Antibody recognition of a Caryophanon DUF2187 protein

The target is a DUF2187 domain-containing protein from Caryophanon.

Target sequence: MVKAAVGDHITFTRFNLDLAGTVQKLYDNSVLVELTEDSFKLVMHEIPNEMTVVNHRNYKIVEQMDKAV

Starting antibody Fv, numbered sequentially along each chain: VH: QVQLVESGGGLVQPGRSLRLSCAASGFTYNEYTPIAWVRQAPGKGLEWVGAIMYLLDYTYKAEWAKGRVTISKDTSKNQVVLTMTNMDPVDTATYYCASLTTIPGGYAYFGYWGQGTLVTVSS VL: DIQMTQSPSSLSASVGDRVTITCRASQGIGSAVAWYQQKPGKAPKLLIYGASTLQSGVPSRFSGSGSGTDFTLTISSLQPEDFATYYCQNGQARRIRDITFGGGTKVEIK

Predicted starting complex, target first:
């Protein structure tokens, strides 16, 4: 199981929507993510604010810029 | 009935630290409800200080507050704590504890306020 | 980061007058405005959220309007108990860290 770090960009699915955000804090089983503006607009009628908790099994870390090799 | 009660105000000497507590009754913390601090200097307007999502232990701070302000929780007393270092006479204000209500649709407002606690910074 | 500019800073009016207070956001905030009343020595009291939704228990003489950057609080018939200072607030749940208040409008009863 690959865990994100604070500052990482992640994607996950919720409400049958593809969402993205930046990790703000780590917990044992999950991360706190601040949703992007676009993602929050998609779900703003479902959640109270821009922060949501995502289990480590339910997100993917956005790939970093490829190294020159 | 929801009540927020601030304590710890009073006279503070310049350069010393401030510690305020906020006790909540009549509601239970949830993961996403922030408890906030808002201050008001005498004769002046309202100024955002910062907030904590209590269960998530995640804090927000106003830009001016970074470096001087810590918002934390006292789990033994189930209270929110404001600590502020290097107090100056310009920090003289009534400090309010308030609950921030966020509702689906993208709105945030302060639904419950404490009575405030006056902090006077003077030598 | 979003400034809320409130006008006027003060006004005097007679009982029964229509009073209008305006608030301008430095950037568009949709309808995410709240309005508060504060009487001397008391905590602020929520009047309106979402620009126009009246909080429970608030008299119907209070109303709010606007969207985008320009917002208005109206008292249709000023009462003696409406002597207070009024504040607008940027209330976007999207960016809680960006909550800001207007400078206030003091309403004095003649």
């Amino acid at each position: 199981m690959v865990k994100a770090a604070v500052g990482d960009h992640i994607t996950f699915t919720r409400f049958n929507l593809d969402l993205a955000g930046t990790v703000q804090k780590l917990y044992d089983n999950s991360v706190l993510v601040e949703l992007t503006e676009d993602s929050f607009k998609l779900v703003m009628h479902e959640i109270p604010n821009e922060m949501t908790v995502v289990n480590h099994r339910n997100y993917k870390i956005v790939e970093q810029m490829d190294k020159a090799v | 009935q929801v009540q927020l009660v601030e304590s710890g105000g009073g006279l503070v000497q310049p350069g010393r630290s401030l510690r305020l507590s906020c006790a909540a009754s009549g509601f239970t913390y949830n993961e996403y409800t922030p408890i906030a601090w808002v201050r008001q200097a005498p004769g002046k307007g309202l100024e955002w200080v910062g907030a904590i999502m209590y269960l998530l232990d995640y804090t927000y701070k106003a830009e001016w507050a970074k470096g001087r302000v810590t918002i934390s929780k006292d789990t033994s007393k189930n209270q929110v704590v404001l600590t502020m270092t290097n107090m100056d006479p310009v920090d003289t204000a009534t400090y309010y504890c308030a609950s921030l209500t966020t509702i689906p649709g993208g709105y945030a407002y302060f639904g419950y306020w404490g009575q405030g606690t006056l902090v006077t910074v003077s030598s | 980061d979003i400034q809320m500019t409130q006008s006027p800073s003060s006004l005097s009016a007679s009982v029964g007058d229509r009073v209008t207070i305006t608030c301008r956001a430095s950037q568009g905030i949709g309808s995410a405005v709240a309005w508060y009343q504060q009487k001397p020595g008391k905590a602020p009291k929520l009047l309106i959220y979402g620009a126009s939704t009246l909080q429970s228990g608030v008299p119907s003489r209070f109303s709010g309007s606007g969207s985008g950057t320009d917002f208005t609080l109206t008292i249709s018939s000023l009462q003696p108990e409406d002597f207070a200072t009024y504040y607008c607030q940027n209330g976007q749940a999207r960016r809680i860290r960006d909550i800001t208040f207007g400078g206030g409008t003091k309403v004095e009863i003649k």

All structures and binding outcomes described here are computed predictions, not laboratory measurements.

The first trial combines VH Tyr58Asn, VH Ile103Leu and VL Ala93Val, and is predicted to be strongly affinity-reducing. In the starting design, which serves as the template, VH Tyr58 in CDR-H2 hydrogen-bonds to target Gln24 and lies against target Gln24, Leu32 and Met51. VH Ile103 in CDR-H3 only grazes target Pro48, and VL Ala93 in CDR-L3 rests on target Asn49. The variant cannot be placed reliably on the target. Loss of the aromatic ring is a plausible cause, but the edits are not tested separately, and none is kept.

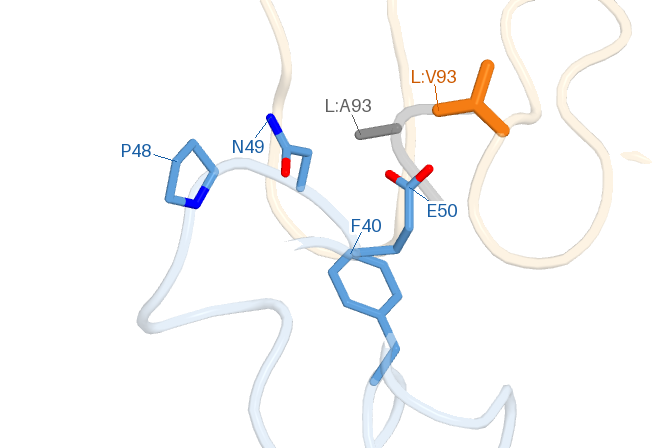
VL Ala93Val, overlaid on the template's pose near target Phe40, Pro48, Asn49 and Glu50, with the old side chain gray, the new one orange and target residues blue. Each close-up shows one of several predicted models, with close polar atoms joined by dashes; only those that persist from model to model count as bonds in the text.

VL Ala93Thr alone is expected to leave binding about as it is. Threonine adds a hydroxyl and a methyl group but rests on target Asn49 as alanine does, gaining no new partner. The template keeps alanine.

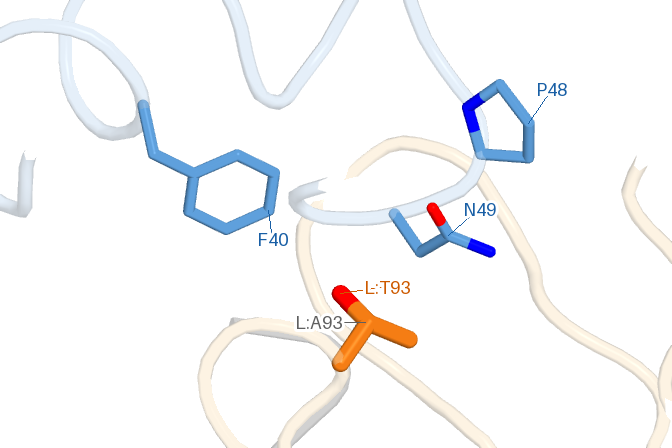
VL Ala93Thr with target Phe40, Pro48 and Asn49.

For VH Tyr58Gly with VH Ile103Val, predicted binding is far lower. No dependable bound arrangement emerges, and the template stands. Valine merely shortens a side chain that hardly reaches target Pro48, whereas glycine removes the ring covering target Gln24, Leu32 and Met51 and makes the backbone more flexible. Glycine is therefore the likelier cause, by inference only.

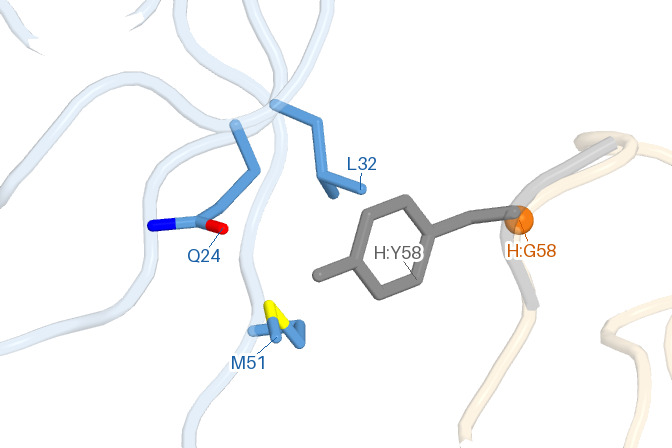
VH Tyr58Gly, overlaid on the template's pose, with target Gln24, Leu32 and Met51.

The combination of VH Met53Ile, Tyr58Thr and Pro104Trp is modelled as strongly affinity-reducing. In the template, VH Met53 in CDR-H2 joins VH Tyr58 against target Met51, while VH Pro104 in CDR-H3 meets His45 on a target helix. The edits put short, branched side chains at the first site and a bulky one at the second. Either change could spoil the fit, but the variant's position is too uncertain to tell. All are discarded.

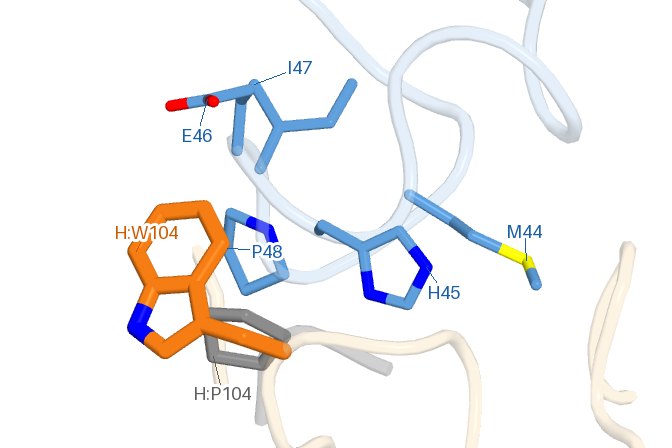
VH Pro104Trp with target Met44, His45, Glu46, Ile47 and Pro48.

VH Tyr32Phe, in CDR-H1, is expected to make little difference to binding. The tyrosine contacts target Pro48, Thr52 and Val53 and hydrogen-bonds to the backbone of Val53. Phenylalanine gives up that bond and trades target Pro48 for Met51, while its own backbone still bonds to target Asn49. The hydroxyl thus appears dispensable when the ring remains. With no gain, the template keeps tyrosine.

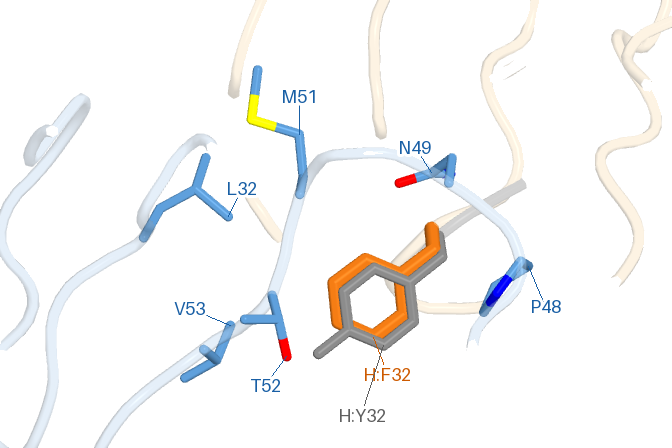
VH Tyr32Phe with target Leu32, Pro48, Asn49, Met51, Thr52 and Val53.

For VH Tyr32Leu, VH Leu56Asn and VL Arg97Ile together, computed binding is much lower. In the template, VH Leu56 in CDR-H2 lies against target Tyr27 and Val53, and VL Arg97 in CDR-L3 forms a salt bridge with target Glu34. The trial removes an aromatic ring, makes a hydrophobic contact polar and deletes a paired charge all at once. No trustworthy complex results, so the blame cannot be apportioned, and the template is unchanged.

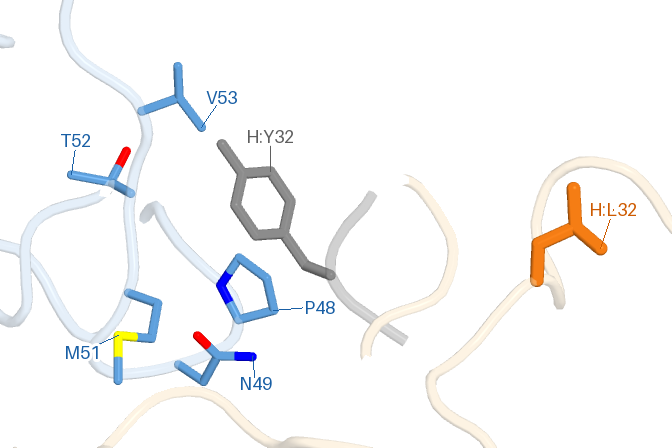
VH Tyr32Leu, overlaid on the template's pose, with target Pro48, Asn49, Met51, Thr52 and Val53.

The prediction for VH Met53Ile, VH Leu56Ile and VL Arg94Phe is a large reduction in affinity. VL Arg94 in CDR-L3 normally lies along target Glu37 and Phe40 and forms a salt bridge with the glutamate, which phenylalanine cannot do. The isoleucines stay hydrophobic, but their branching near the backbone may fit poorly against target Met51, Tyr27 and Val53. These remain conjectures, since the variant has no well-defined placement. The edits are dropped.

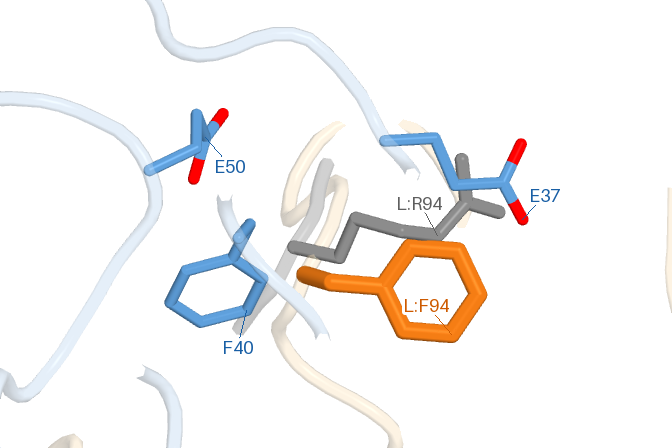
VL Arg94Phe with target Glu37, Phe40 and Glu50.

VL Arg97Glu is expected to weaken binding severely. It replaces the positive partner of target Glu34 with another negative charge, and this alone leaves the antibody without a reliable docking position. Attraction has probably become repulsion, on a target surface that also carries Glu50. Arginine stays in the template.

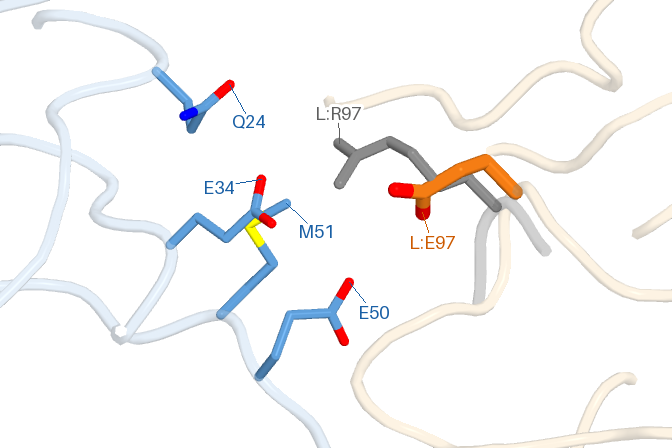
VL Arg97Glu, overlaid on the template's pose, with target Gln24, Glu34, Glu50 and Met51.

For VH Pro34Leu, Tyr58Phe and Ile103Ala, predicted binding is higher. VH Phe58 loses the hydrogen bond to target Gln24 but still covers target Gln24, Leu32 and Met51, suggesting that this largely nonpolar patch needs the ring more than the hydroxyl. VH Leu34 in CDR-H1 brushes target Asn49, where proline had no lasting contact, and VH Ala103 grazes target Pro48 as isoleucine did.

Other contacts shift around target Asn49, which gains packing from VH Tyr32 and a hydrogen bond from VH Tyr60 but loses VL Ile96. VH Tyr32 also gives up its contact with target Thr52 and its bond to the target Val53 backbone. No single edit can be credited, and all three enter the new template.

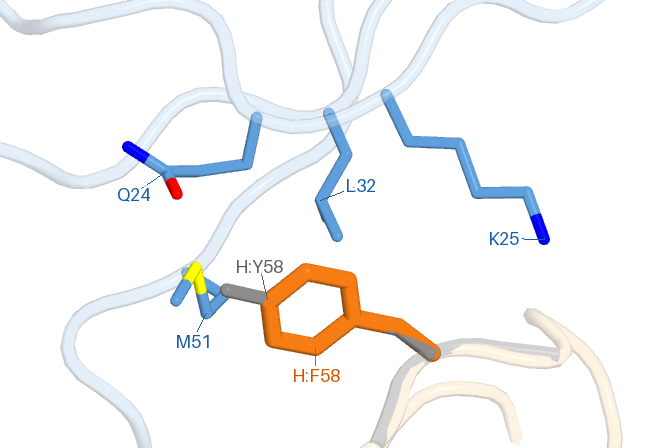
VH Tyr58Phe with target Gln24, Lys25, Leu32 and Met51.

VH Asp57Met, in CDR-H2, is modelled as affinity-reducing. Aspartate holds target Lys25 through a salt bridge and a backbone hydrogen bond, whereas uncharged methionine scarcely reaches it. Elsewhere, target Asn49 gains packing from VL Ala93 and loses its bond to VH Tyr60. The missing charge pair is the simplest explanation, and the template retains aspartate.

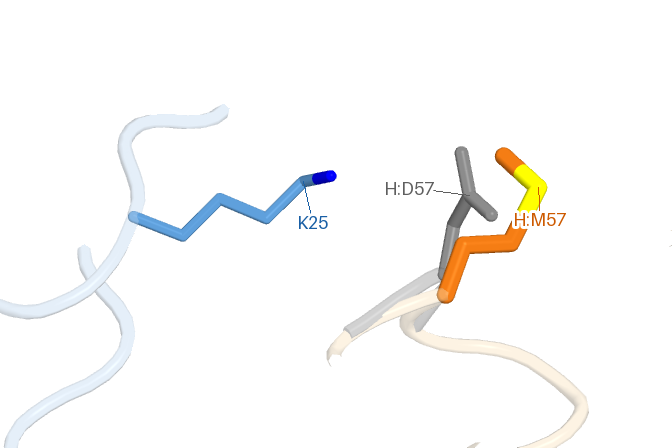
VH Asp57Met with target Lys25.

VH Ile35Phe with VH Pro104Lys is expected to improve binding. Where proline meets only target His45, the longer lysine lies along both His45 and Glu46. Its positive charge may suit the glutamate, although no salt bridge is seen. VH position 35, in CDR-H1, has no persistent target contact before or after, so any contribution from it is presumably indirect. Both edits join the template, their separate effects unknown.

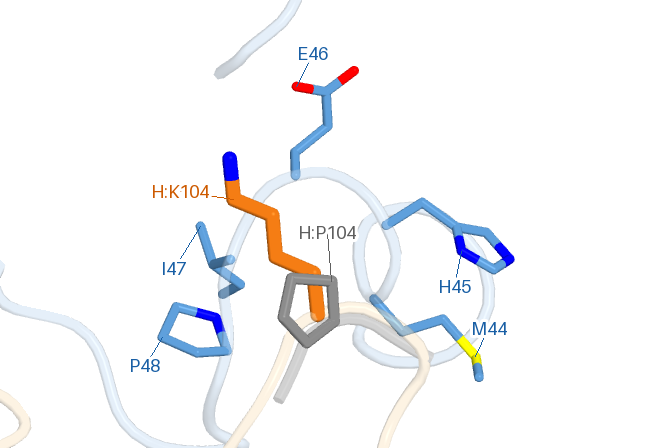
VH Pro104Lys with target Met44, His45, Glu46, Ile47 and Pro48.

For VL Ala93Thr, now made on this template, predicted binding is higher. Here alanine only skims target Phe40, Pro48, Asn49 and Glu50, while threonine settles against Asn49. Packing is lost between VH Thr102 and target Pro48, and between VL Arg94 and target Phe40. The same edit was neutral when alanine already rested on target Asn49, so threonine may help by restoring a contact that has since loosened. It is carried forward.

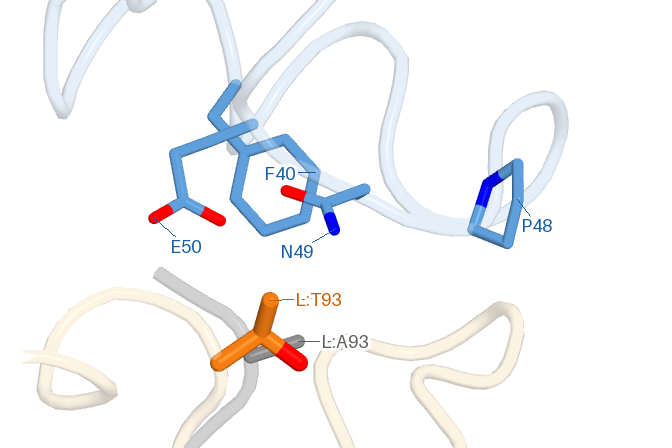
VL Ala93Thr with target Phe40, Pro48, Asn49 and Glu50.

VH Leu56Lys is predicted to be strongly affinity-reducing. Lysine preserves the backbone hydrogen bond to target Tyr27 and the contact with target Val53, but no longer packs against the tyrosine. The visible change is modest for so large a loss, and the cost of placing a charge on a hydrophobic patch may account for the rest. Leucine is retained.

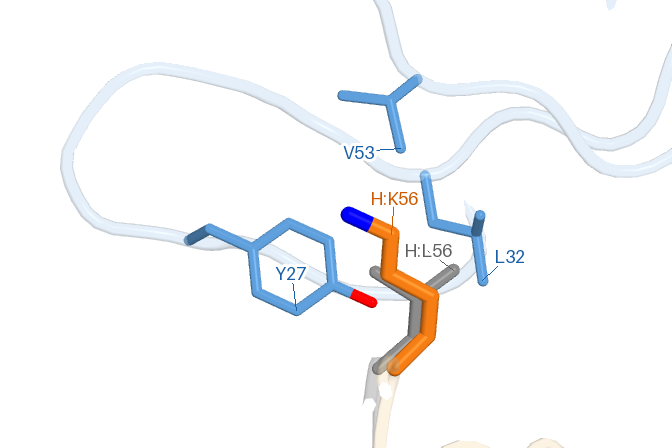
VH Leu56Lys with target Tyr27, Leu32 and Val53.

VH Phe58Ile is expected to weaken binding greatly. The template's phenylalanine spans Gln24, Lys25, Leu32 and Met51 on the target's strands, and with isoleucine no convincing complex is found. Because this edit stands alone, it indicates that hydrophobicity is not enough here. A broad, flat ring probably covers the surface in a way that a branched chain cannot, and the template keeps it.

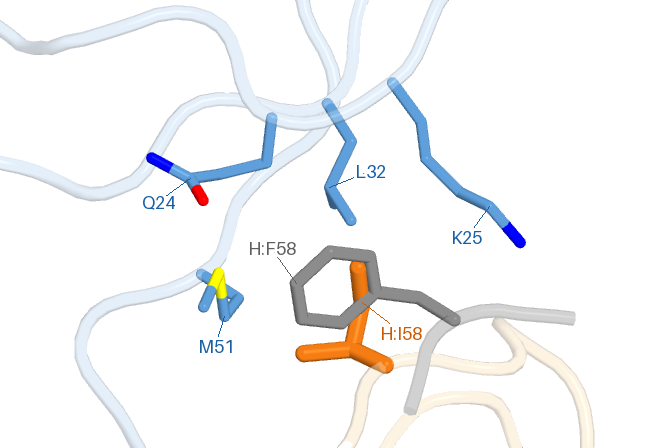
VH Phe58Ile with target Gln24, Lys25, Leu32 and Met51.

For VH Tyr32Ile with VH Phe58Leu, modelled binding is far lower. Aliphatic chains replace both the ring on target Pro48 and Asn49 and the ring over target Leu32 and Met51, and the bound position becomes uncertain. The result fits an aromatic preference at VH position 58, though it cannot establish one at VH position 32. Neither edit is kept.

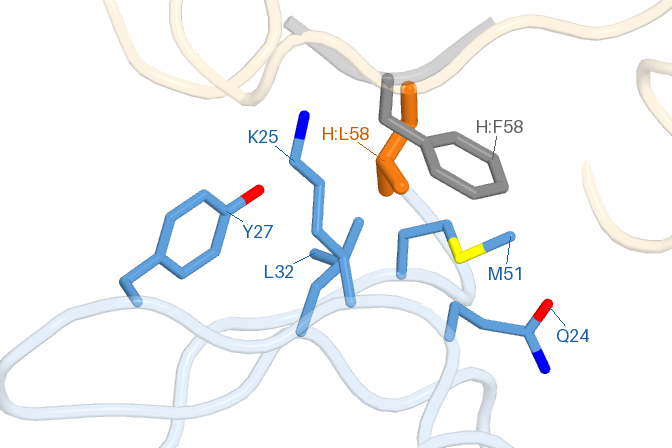
VH Phe58Leu, overlaid on the template's pose, with target Gln24, Lys25, Tyr27, Leu32 and Met51.

The pairing of VH Tyr60Val and VH Gly105Lys is computed to be strongly affinity-reducing. In CDR-H2, valine loses the tyrosine's contact with target Met51. In CDR-H3, glycine forms a backbone-to-backbone hydrogen bond with target Met44, which lysine merely brushes, perhaps because a side chain hinders so close an approach. VH Thr102 also loses its bond to the target Pro48 backbone, while VH Tyr32 gains one to the target Met51 backbone. Either edit could be responsible, and the template stands.

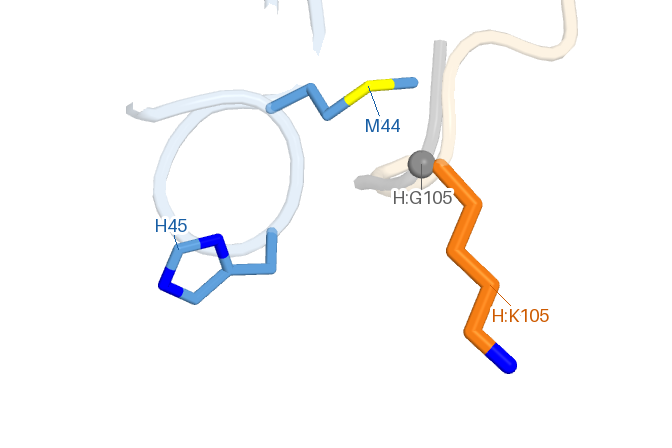
VH Gly105Lys with target Met44 and His45.

VL Thr93Tyr is expected to weaken binding. The larger side chain lies on target Glu50 instead of Asn49. Nearby, VL Arg95 gains a salt bridge to target Glu34, and VL Arg97 loses a hydrogen bond to target Gln24. The ring may be too bulky for the place threonine occupies, rearranging the contacts of CDR-L3. Threonine is retained.

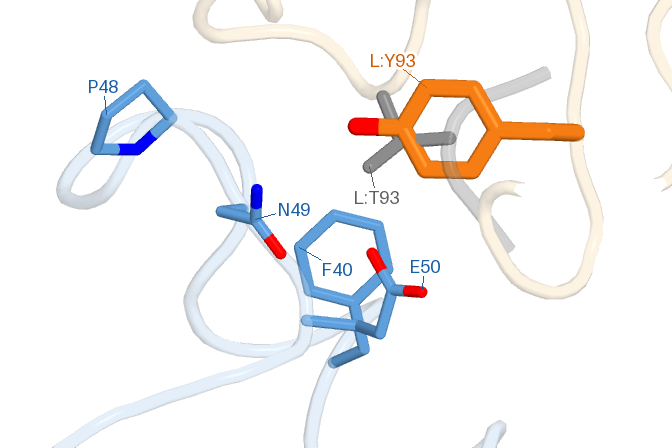
VL Thr93Tyr with target Phe40, Pro48, Asn49 and Glu50.

The best design overall therefore carries VH Pro34Leu, Ile35Phe, Tyr58Phe, Ile103Ala and Pro104Lys, together with VL Ala93Thr. It is predicted to bind far better than the starting design, with moderate confidence in the modelled interface.

Final sequence: VH: QVQLVESGGGLVQPGRSLRLSCAASGFTYNEYTLFAWVRQAPGKGLEWVGAIMYLLDFTYKAEWAKGRVTISKDTSKNQVVLTMTNMDPVDTATYYCASLTTAKGGYAYFGYWGQGTLVTVSS VL: DIQMTQSPSSLSASVGDRVTITCRASQGIGSAVAWYQQKPGKAPKLLIYGASTLQSGVPSRFSGSGSGTDFTLTISSLQPEDFATYYCQNGQTRRIRDITFGGGTKVEIK

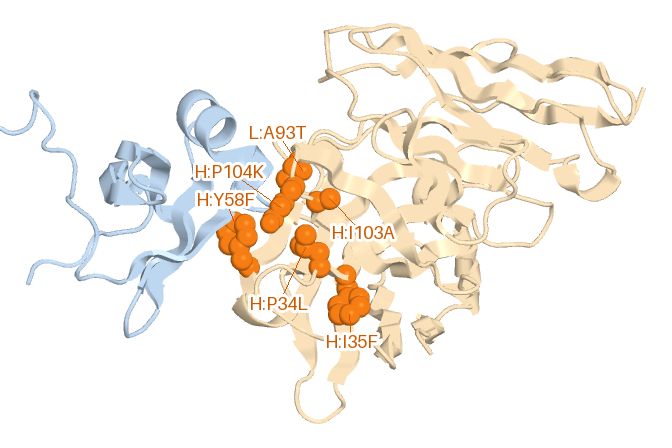
The whole final complex, with the target pale blue, the binder pale orange and the side chains that differ from the start as orange spheres.

Against the target's strands, the predictions favor well-shaped nonpolar side chains from CDR-H2. The clearest preferences are an aromatic ring at VH position 58, over target Leu32 and Met51, and leucine rather than lysine at VH position 56, against target Tyr27 and Val53. VH Met53 and Tyr60 complete the packing on target Met51, although neither is tested alone. Complementary charges are favored around this patch: VH Asp57 for target Lys25, VL Arg97 for target Glu34 and, less certainly, VL Arg94 for target Glu37.

At the target's Pro48 and Asn49 loop, the favored design uses VH Tyr32, whose hydroxyl appears optional in the starting design, the hydrogen-bonding VH Thr102, and a compact threonine at VL position 93, whose benefit depends on the other edits. Along the target helix from Met44 to Glu46 it uses VH Lys104 and Gly105, both supported only by combined edits. The predictions argue against a nonaromatic residue at VH position 58, a positive charge at VH position 56, loss of the acid at VH position 57, charge reversal at VL position 97 and a bulky ring at VL position 93.